The target was an AlpA family phage regulatory protein from Streptomycetaceae.

Target sequence: MSDITWHRPEFQGKDDQLVSLAGVAVFAGVTRAAVSNWRKRHDFPKPVMTAGRTVWVVRTEAETWLASRSTQSATDTETKRAALEAREARQAIALATTRKKLRELRQQH

Starting nanobody (VHH), numbered sequentially along the chain: QLQLVESGGGLVQAGGSMRLSCAASRNIFLHLMGWHRQAPGKQRELVAKIGLRNAEYADSVKGRFTISRDNTKNTVYLQMNSLKVEDTAVYYCAAFSVVTEQEYWGQGTQVTVSS

Predicted structure:
Amino acid sequence: MSDITWHRPEFQGKDDQLVSLAGVAVFAGVTRAAVSNWRKRHDFPKPVMTAGRTVWVVRTEAETWLASRSTQSATDTETKRAALEAREARQAIALATTRKKLRELRQQH
Amino acid sequence: QLQLVESGGGLVQAGGSMRLSCAASRNIFLHLMGWHRQAPGKQRELVAKIGLRNAEYADSVKGRFTISRDNTKNTVYLQMNSLKVEDTAVYYCAAFSVVTEQEYWGQGTQVTVSS
């Protein structure tokens, strides 16, 4: 969570243009393991940012890839777990954003 | 800002069918879409939700209702068959962005099932 690596630094500060692979799993109704297998495909979007175990890709690239592919539905249990993992990852990003905003406000004269 | 507008509600006889539509004001890809309902004197309850292609239903409507989405038209549908009087409610369209975690709601459409 605290270790953020930018692979495409032009996207820093543009978090509404990113989607986590956990979010992709939630939307597609598949497991995190299924999305990990998708990453092995040549045409799957490459990471833009990594935060701990969480990989983020460009939103529009994910949309294009998902629209062009068939996806396997997850079981109810797998879908619930993926949704919780996606929420955890989103909360980590939101917390980091809030902390950055607080630091900026405290530095104002 | 995503706006959702429901249509297709009205009066129908028990055993009948009805199709609800939800038009979104912009792209709903990467949004979990859903239908909720609220009967008089009851709490709002989930009826159906759909991600990319995976749908889930409340037990009370399984086999009778079908949710679907058309991303090219930014529209979500609820096909309701074998309607019962207890299906009478205001039906709301809802969207959840997996990108921003923002939740959006329509104004609702009344469905009334008469015996």
């Amino acid at each position: 969570m605290s270790d953020i690596t930018w692979h495409r630094p032009e996207f820093q500060g543009k978090d509404d243009q990113l989607v986590s692979l956990a979010g992709v799993a939630v939307f597609a109704g598949v497991t995190r393991a299924a999305v990990s297998n998708w990453r092995k495909r040549h045409d799957f979007p490459k990471p833009v940012m990594t935060a701990g175990r969480t990989v983020w890709v460009v939103r529009t690239e994910a949309e294009t890839w998902l629209a062009s592919r068939s996806t396997q539905s997850a079981t109810d249990t797998e879908t619930k777990r993926a949704a919780l993992e996606a929420r955890e990852a989103r909360q980590a990003i939101a917390l980091a954003t809030t902390r950055k905003k607080l630091r900026e406000l405290r530095q104002q004269h | 800002q995503l706006q959702l507008v429901e249509s297709g509600g009205g009066l129908v006889q028990a055993g009948g069918s009805m199709r609800l539509s939800c038009a979104a004001s912009r792209n709903i890809f990467l949004h979990l879409m859903g239908w909720h309902r609220q009967a008089p004197g009851k709490q709002r309850e989930l009826v159906a939700k759909i991600g990319l292609r995976n749908a889930e239903y409340a037990d009370s409507v399984k086999g009778r209702f079908t949710i679907s989405r058309d991303n090219t038209k930014n529209t979500v549908y609820l096909q309701m068959n074998s309607l019962k009087v207890e299906d009478t409610a205001v039906y709301y369209c809802a969207a959840f962005s997996v990108v921003t975690e923002q939740e959006y709601w329509g104004q609702g459409t009344q469905v009334t099932v008469s015996s």

All structures and binding outcomes described here were predicted by computation, and none was measured.

## Design 1: position 100

The first substitution was T to N at position 100, in the binder's CDR3, where threonine had no consistent contact with the target. Predicted affinity rose, and this design became the template, the best so far and the base for further substitutions. N100 made no consistent contact either. The binder's pose shifted, but the contacts did not explain the gain.

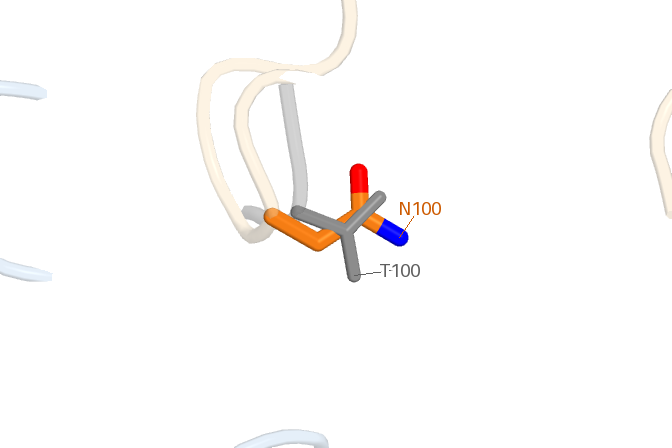
T to N at position 100, with no target residue near enough to draw; close-ups show old side chains in gray, new ones in orange and target residues in blue. In every panel, a dashed line is a polar contact in that particular model; the text goes by what most predictions agree on, which may be fewer bonds.

## Design 2: position 30

In CDR1, L to N at position 30 replaced a leucine that lay against target V19, F27 and E63. The modelled interaction got much weaker, and the binder could no longer be placed reliably. A polar amide probably suited this largely nonpolar patch poorly.

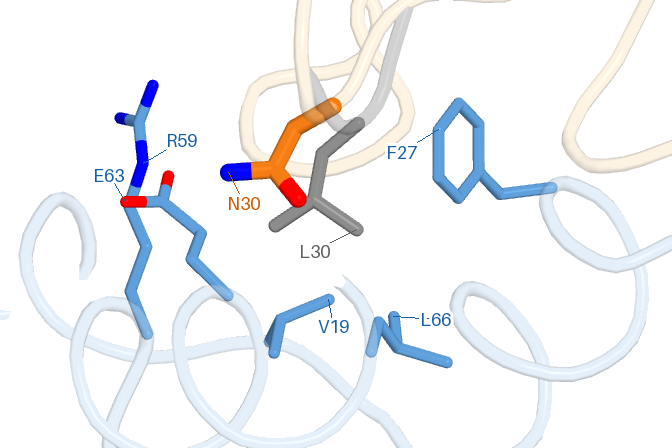
L to N at position 30, overlaid on the template's pose, with target V19, F27, R59, E63 and L66.

## Design 3: position 98

Binder V98, in CDR3, rested on G23, V26 and F27 of a target helix. With V to K at position 98, predicted affinity fell sharply. No dependable pose emerged, plausibly because lysine would have to bury its charge against a hydrophobic helix face.

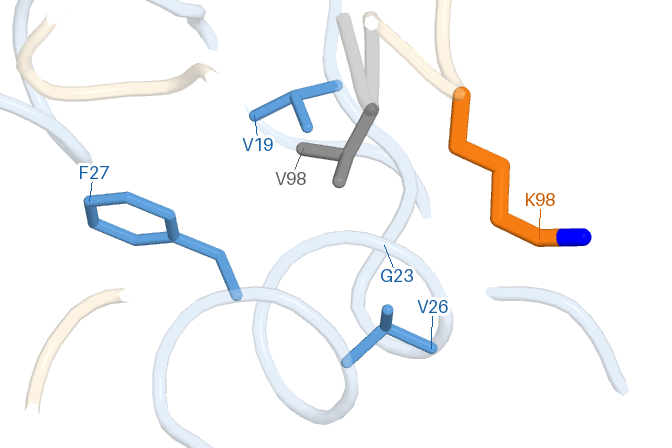
V to K at position 98, overlaid on the template's pose, with target V19, G23, V26 and F27.

## Design 4: position 99

Next came V to K at position 99, whose valine touched target V19 and R59. The result was a far weaker modelled interaction, with no trustworthy pose. Lysine may have both lost the nonpolar fit and been repelled by the target's R59.

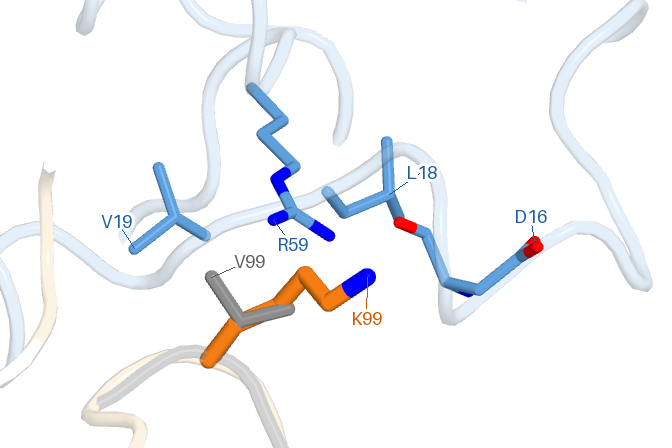
V to K at position 99, overlaid on the template's pose, with target D16, L18, V19 and R59.

## Design 5: positions 29 and 52

This design paired F to W at position 29 (CDR1) with L to Y at position 52 (CDR2). F29 had contacted target F27, E63, L66 and A67, while L52 lay against target F27 and A28 and shared a backbone-to-backbone hydrogen bond with F27. Predicted affinity fell.

In a shifted pose, W29 lost target L66. Y52 kept the backbone bond and traded target A28 for L66, whose backbone it also hydrogen-bonded, and binder L30 reached target R59. The larger rings may have pushed the binder into a poorer fit, though neither could be blamed individually.

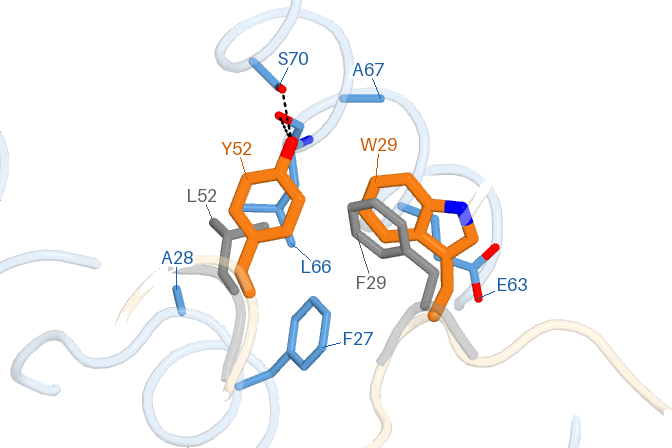
F to W at position 29 and L to Y at position 52, with target F27, A28, E63, L66, A67 and S70.

## Design 6: position 53

R to G at position 53 removed a CDR2 arginine that hydrogen-bonded to target S73 in the template. The modelled interaction weakened greatly, leaving the binder's placement uncertain. Losing that bond may have mattered, as may the flexibility glycine adds right beside binder L52.

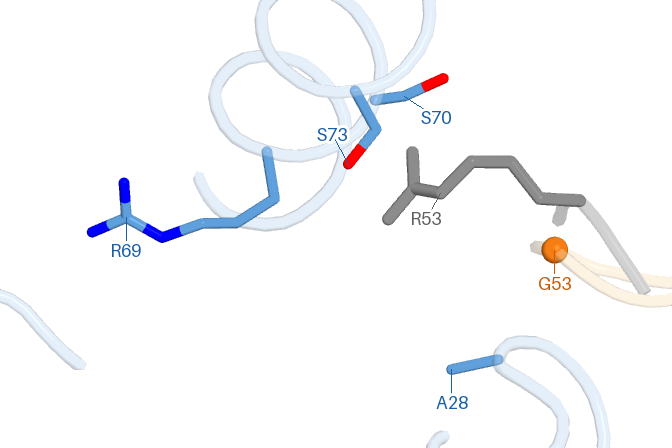
R to G at position 53, overlaid on the template's pose, with target A28, R69, S70 and S73.

## Design 7: position 32

The CDR1 leucine touching target V26 and F27 was changed, L to F at position 32. A steep fall in predicted affinity followed, and no reliable complex was obtained. The rigid ring was probably too bulky for the space.

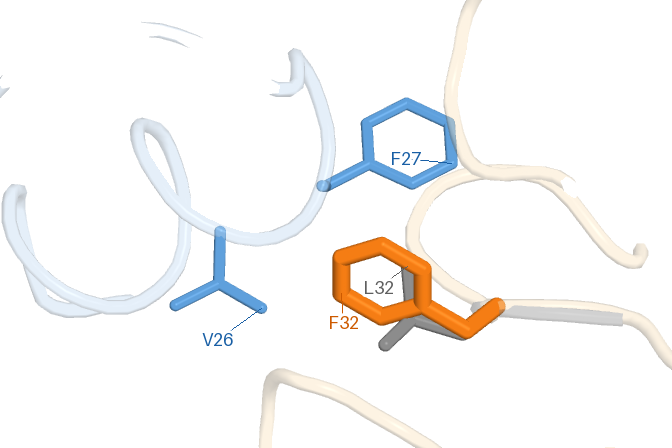
L to F at position 32, overlaid on the template's pose, with target V26 and F27.

## Design 8: positions 30 and 31

Two CDR1 substitutions came together, L to F at position 30 and H to Y at position 31. L30 had sat against target V19, F27 and E63, whereas H31 only grazed target F27 and R59. The modelled interaction got stronger, and both substitutions entered the template.

F30 kept leucine's contacts and added target R59, A62 and L66. Y31 merely brushed target F27, and binder F29 lost target A67. Fuller packing by F30 seemed the likelier cause, but neither substitution was tested alone.

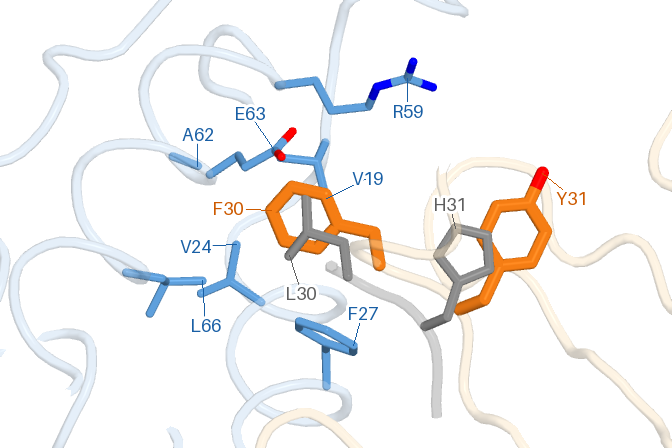
L to F at position 30 and H to Y at position 31, with target V19, V24, F27, R59, A62, E63 and L66.

## Design 9: positions 31 and 98

Y to M at position 31 was combined with V to H at position 98. Y31 had skimmed target F27, and V98 had pressed on target G23 and F27. Predicted affinity dropped a long way, with no credible pose. A polar ring at 98 may have mismatched the helix face, much as lysine seemed to, although methionine's share was unknown.

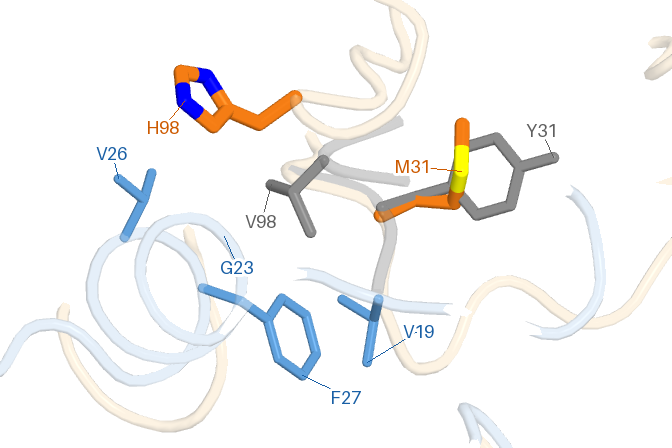
Y to M at position 31 and V to H at position 98, overlaid on the template's pose, with target V19, G23, V26 and F27.

## Design 10: position 98

V to Q at position 98 changed only the valine lying on target G23 and F27. The modelled interaction became far weaker, and the pose could not be resolved. Since glutamine is neutral, polarity even without charge appeared to be unwelcome here.

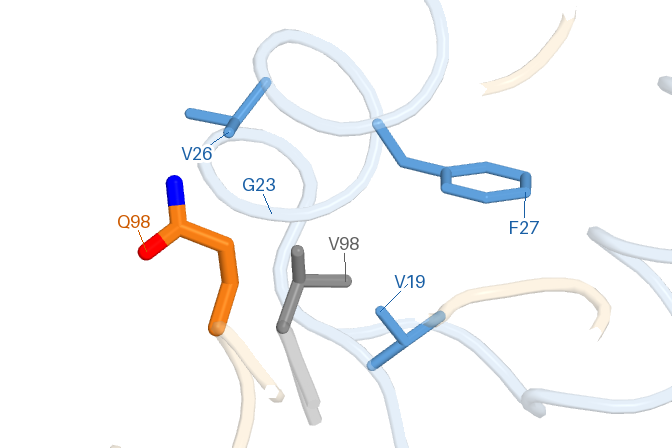
V to Q at position 98, overlaid on the template's pose, with target V19, G23, V26 and F27.

## Design 11: position 101

In CDR3, E to G at position 101 removed a glutamate that had no lasting contact with the target. Predicted affinity rose, and G101 was carried into the template.

Glycine lightly touched target I93, A94 and T97. Elsewhere, binder L32 gained target R90, binder R53 hydrogen-bonded to the backbone of target L66, and binder K49 came close to the similarly positive R90. Removing a charged side chain may have let CDR3 approach a mostly nonpolar stretch of this helix.

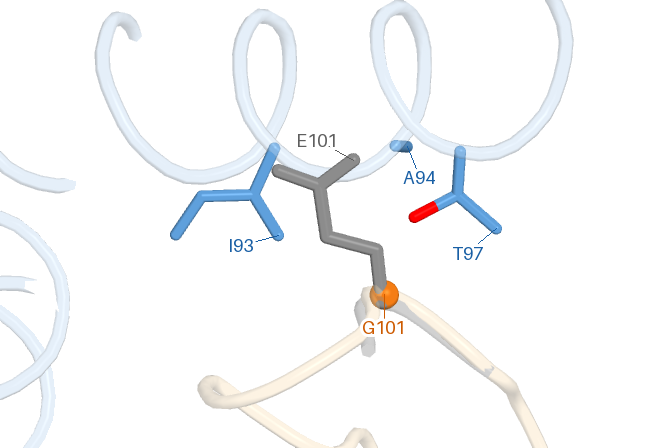
E to G at position 101, with the earlier binder overlaid on the new pose beside target I93, A94 and T97.

## Design 12: position 101

G to L at position 101 put a side chain where glycine skimmed target I93, A94 and T97. The modelled interaction was about as strong as before, so the template kept glycine. L101 settled against target I93 and A94, but the binder lost L32's contact with target R90 and the hydrogen bonds from R53 to target L66 and N100 to target T97. Gains and losses may have cancelled. The tie suggested that shedding glutamate had mattered more than having glycine.

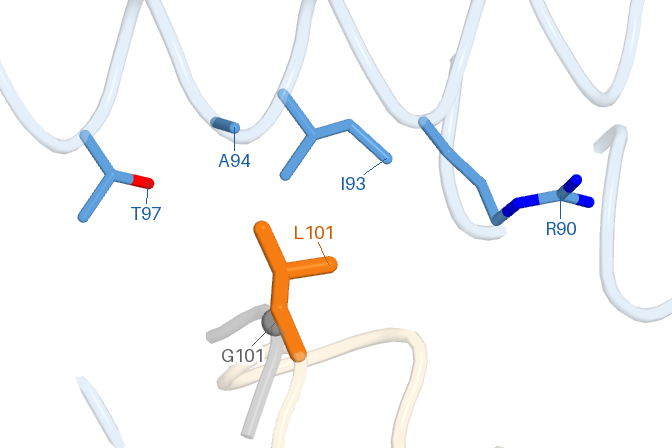
G to L at position 101, with target R90, I93, A94 and T97.

## Design 13: positions 32 and 100

L to I at position 32 accompanied a reversion, N to T at position 100. L32 had touched target V26, F27 and R90, and N100 had a backbone hydrogen bond to target T97. Predicted affinity held roughly level, and the template stayed. I32 lost only R90, while T100 kept the bond, as might be expected of a backbone interaction. Asparagine's earlier advantage was not evident in this setting.

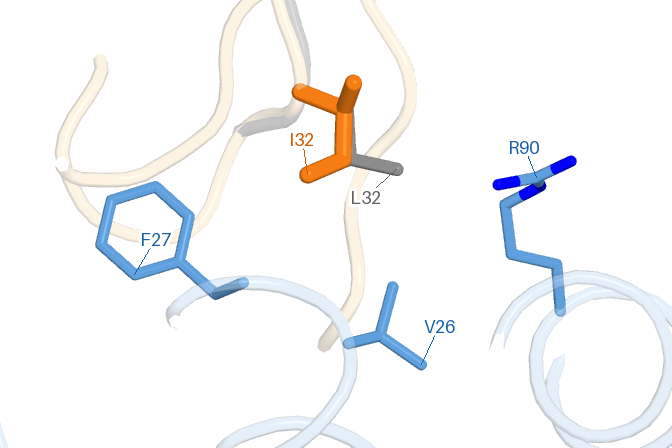
L to I at position 32, with target V26, F27 and R90.

## Design 14: position 30

Binder F30 was nestled among target V19, F27, R59, A62, E63 and L66. F to A at position 30 made the modelled interaction much weaker, with no convincing placement of the binder. A methyl group presumably left most of that pocket empty.

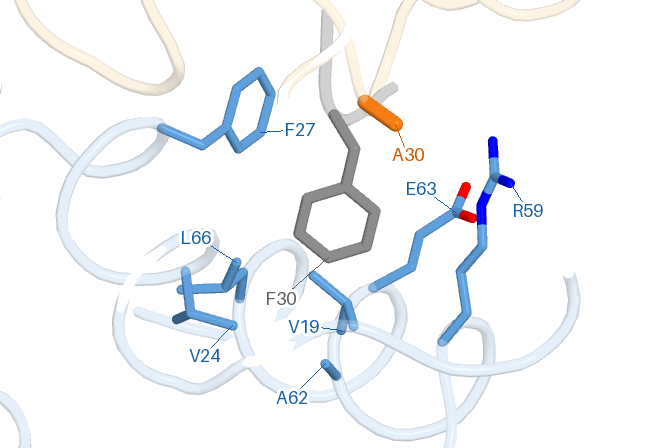
F to A at position 30, overlaid on the template's pose, with target V19, V24, F27, R59, A62, E63 and L66.

## Design 15: position 102

Q to S at position 102 shortened a CDR3 residue in glancing contact with target T97 and K101. There was little change in predicted affinity, and the template kept glutamine. Serine had no persistent contact, suggesting that this peripheral position contributed little.

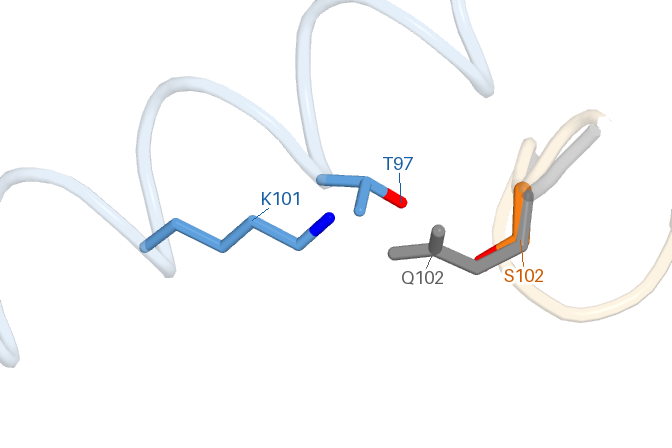
Q to S at position 102, with target T97 and K101.

## Design 16: position 98

V to L at position 98 enlarged the side chain facing target G23, V26 and F27. The modelled interaction stayed much the same, and leucine was not adopted. L98 kept those contacts, binder F30 gained target V24, and binder V99 gained target D16, while binder L52 and R53 lost their links to target L66. Alongside the polar variants, this pointed to a need for aliphatic character, with some latitude in size.

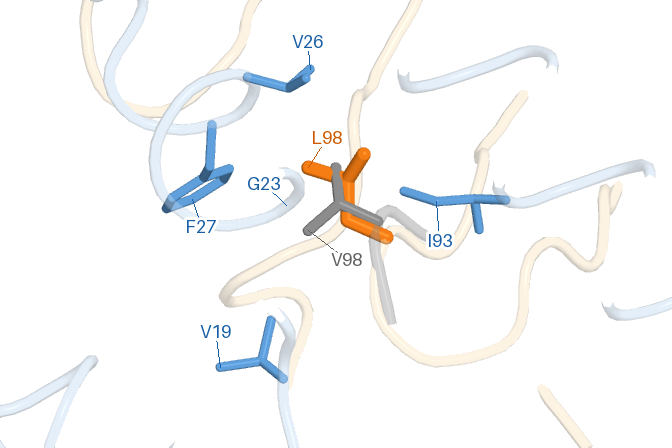
V to L at position 98, with target V19, G23, V26, F27 and I93.

## Design 17: position 30

F to Y at position 30 added a hydroxyl to the ring enclosed by target V19, F27, R59, A62, E63 and L66. Predicted affinity fell heavily, and no pose could be trusted. The pocket probably lacked either room or a hydrogen-bond partner for the hydroxyl.

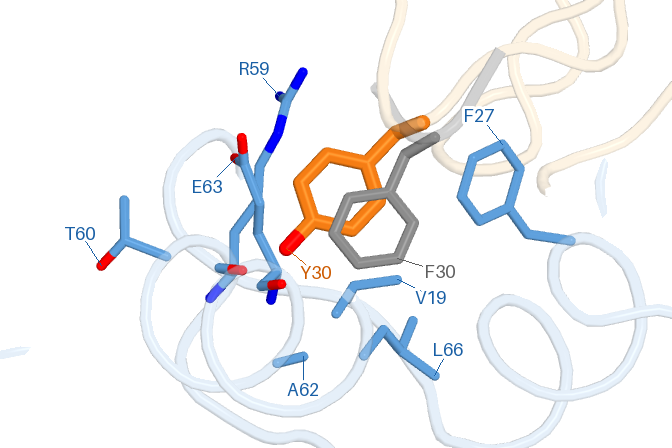
F to Y at position 30, overlaid on the template's pose, with target V19, F27, R59, T60, A62, E63 and L66.

## Design 18: position 30

F to I at position 30 exchanged the ring in that same pocket for a branched aliphatic chain. The modelled interaction was far weaker, without a well-defined pose. Because leucine had supported a pose earlier, shape seemed to matter as well as hydrophobicity: isoleucine branches nearer the backbone and may not have entered the pocket properly.

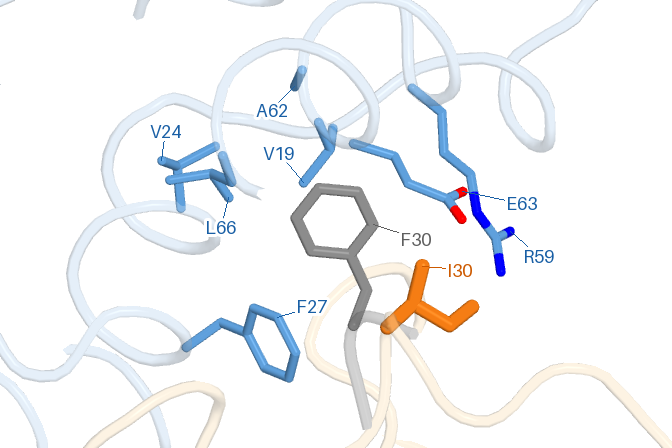
F to I at position 30, overlaid on the template's pose, with target V19, V24, F27, R59, A62, E63 and L66.

## Design 19: position 32

L to I at position 32 was made alone, at the leucine contacting target V26, F27 and R90. Predicted affinity was essentially unchanged, and the template stood. I32 kept V26 and F27 but lost R90, and binder R53 lost its hydrogen bond to the backbone of target L66. Both lost contacts therefore seemed dispensable.

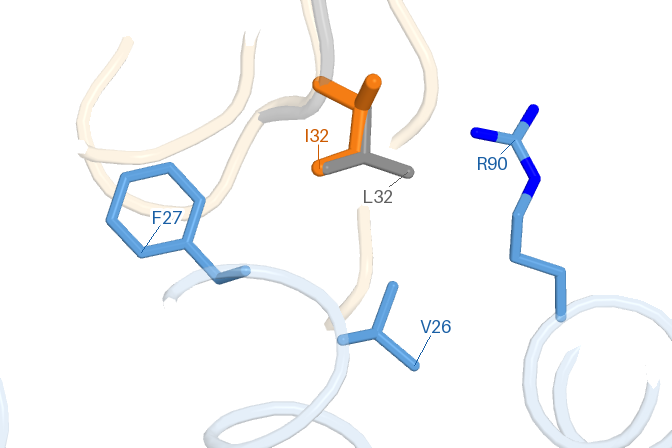
L to I at position 32, with target V26, F27 and R90.

## The best design and what the predictions favored

Design 11 was the best overall, with a modelled interaction far stronger than the starting nanobody's. It carried L to F at position 30, H to Y at position 31, T to N at position 100 and E to G at position 101.

Final sequence: QLQLVESGGGLVQAGGSMRLSCAASRNIFFYLMGWHRQAPGKQRELVAKIGLRNAEYADSVKGRFTISRDNTKNTVYLQMNSLKVEDTAVYYCAAFSVVNGQEYWGQGTQVTVSS

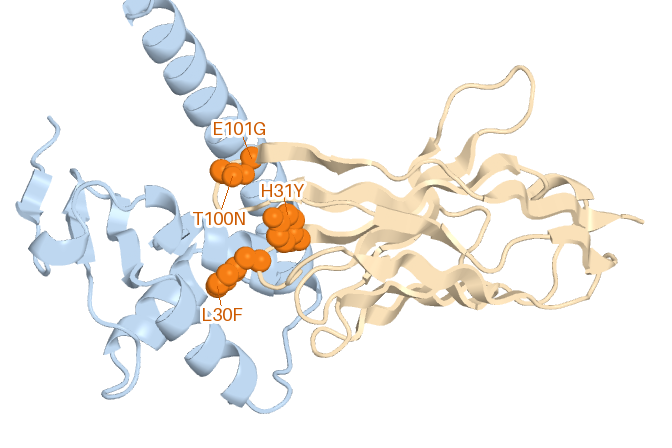
The whole final complex, with the target in pale blue, the binder in pale orange and side chains that differ from the start as orange spheres.

The confidently predicted interface centred on target F27, which was surrounded by binder F29, F30, L32, L52, V98 and the binder's own framework R69. Binder L52 hydrogen-bonded to F27 backbone to backbone, and binder R53 bonded to the backbone of target L66 and R69. On the target's distal helix, binder L32 and F96 met R90, and binder N100 made a backbone hydrogen bond to T97.

The predictions favored closely fitting nonpolar side chains on the binder: phenylalanine at 30, leucine or isoleucine at 32, valine or leucine at 98, and valine at 99. They also favored keeping arginine at 53 and having glycine or leucine instead of glutamate at 101, while positions 100 and 102 appeared more forgiving in the final template. They disfavored asparagine, alanine, tyrosine or isoleucine at 30, phenylalanine at 32, glycine at 53, polar or charged residues at 98, lysine at 99, and enlarging 29 and 52 together.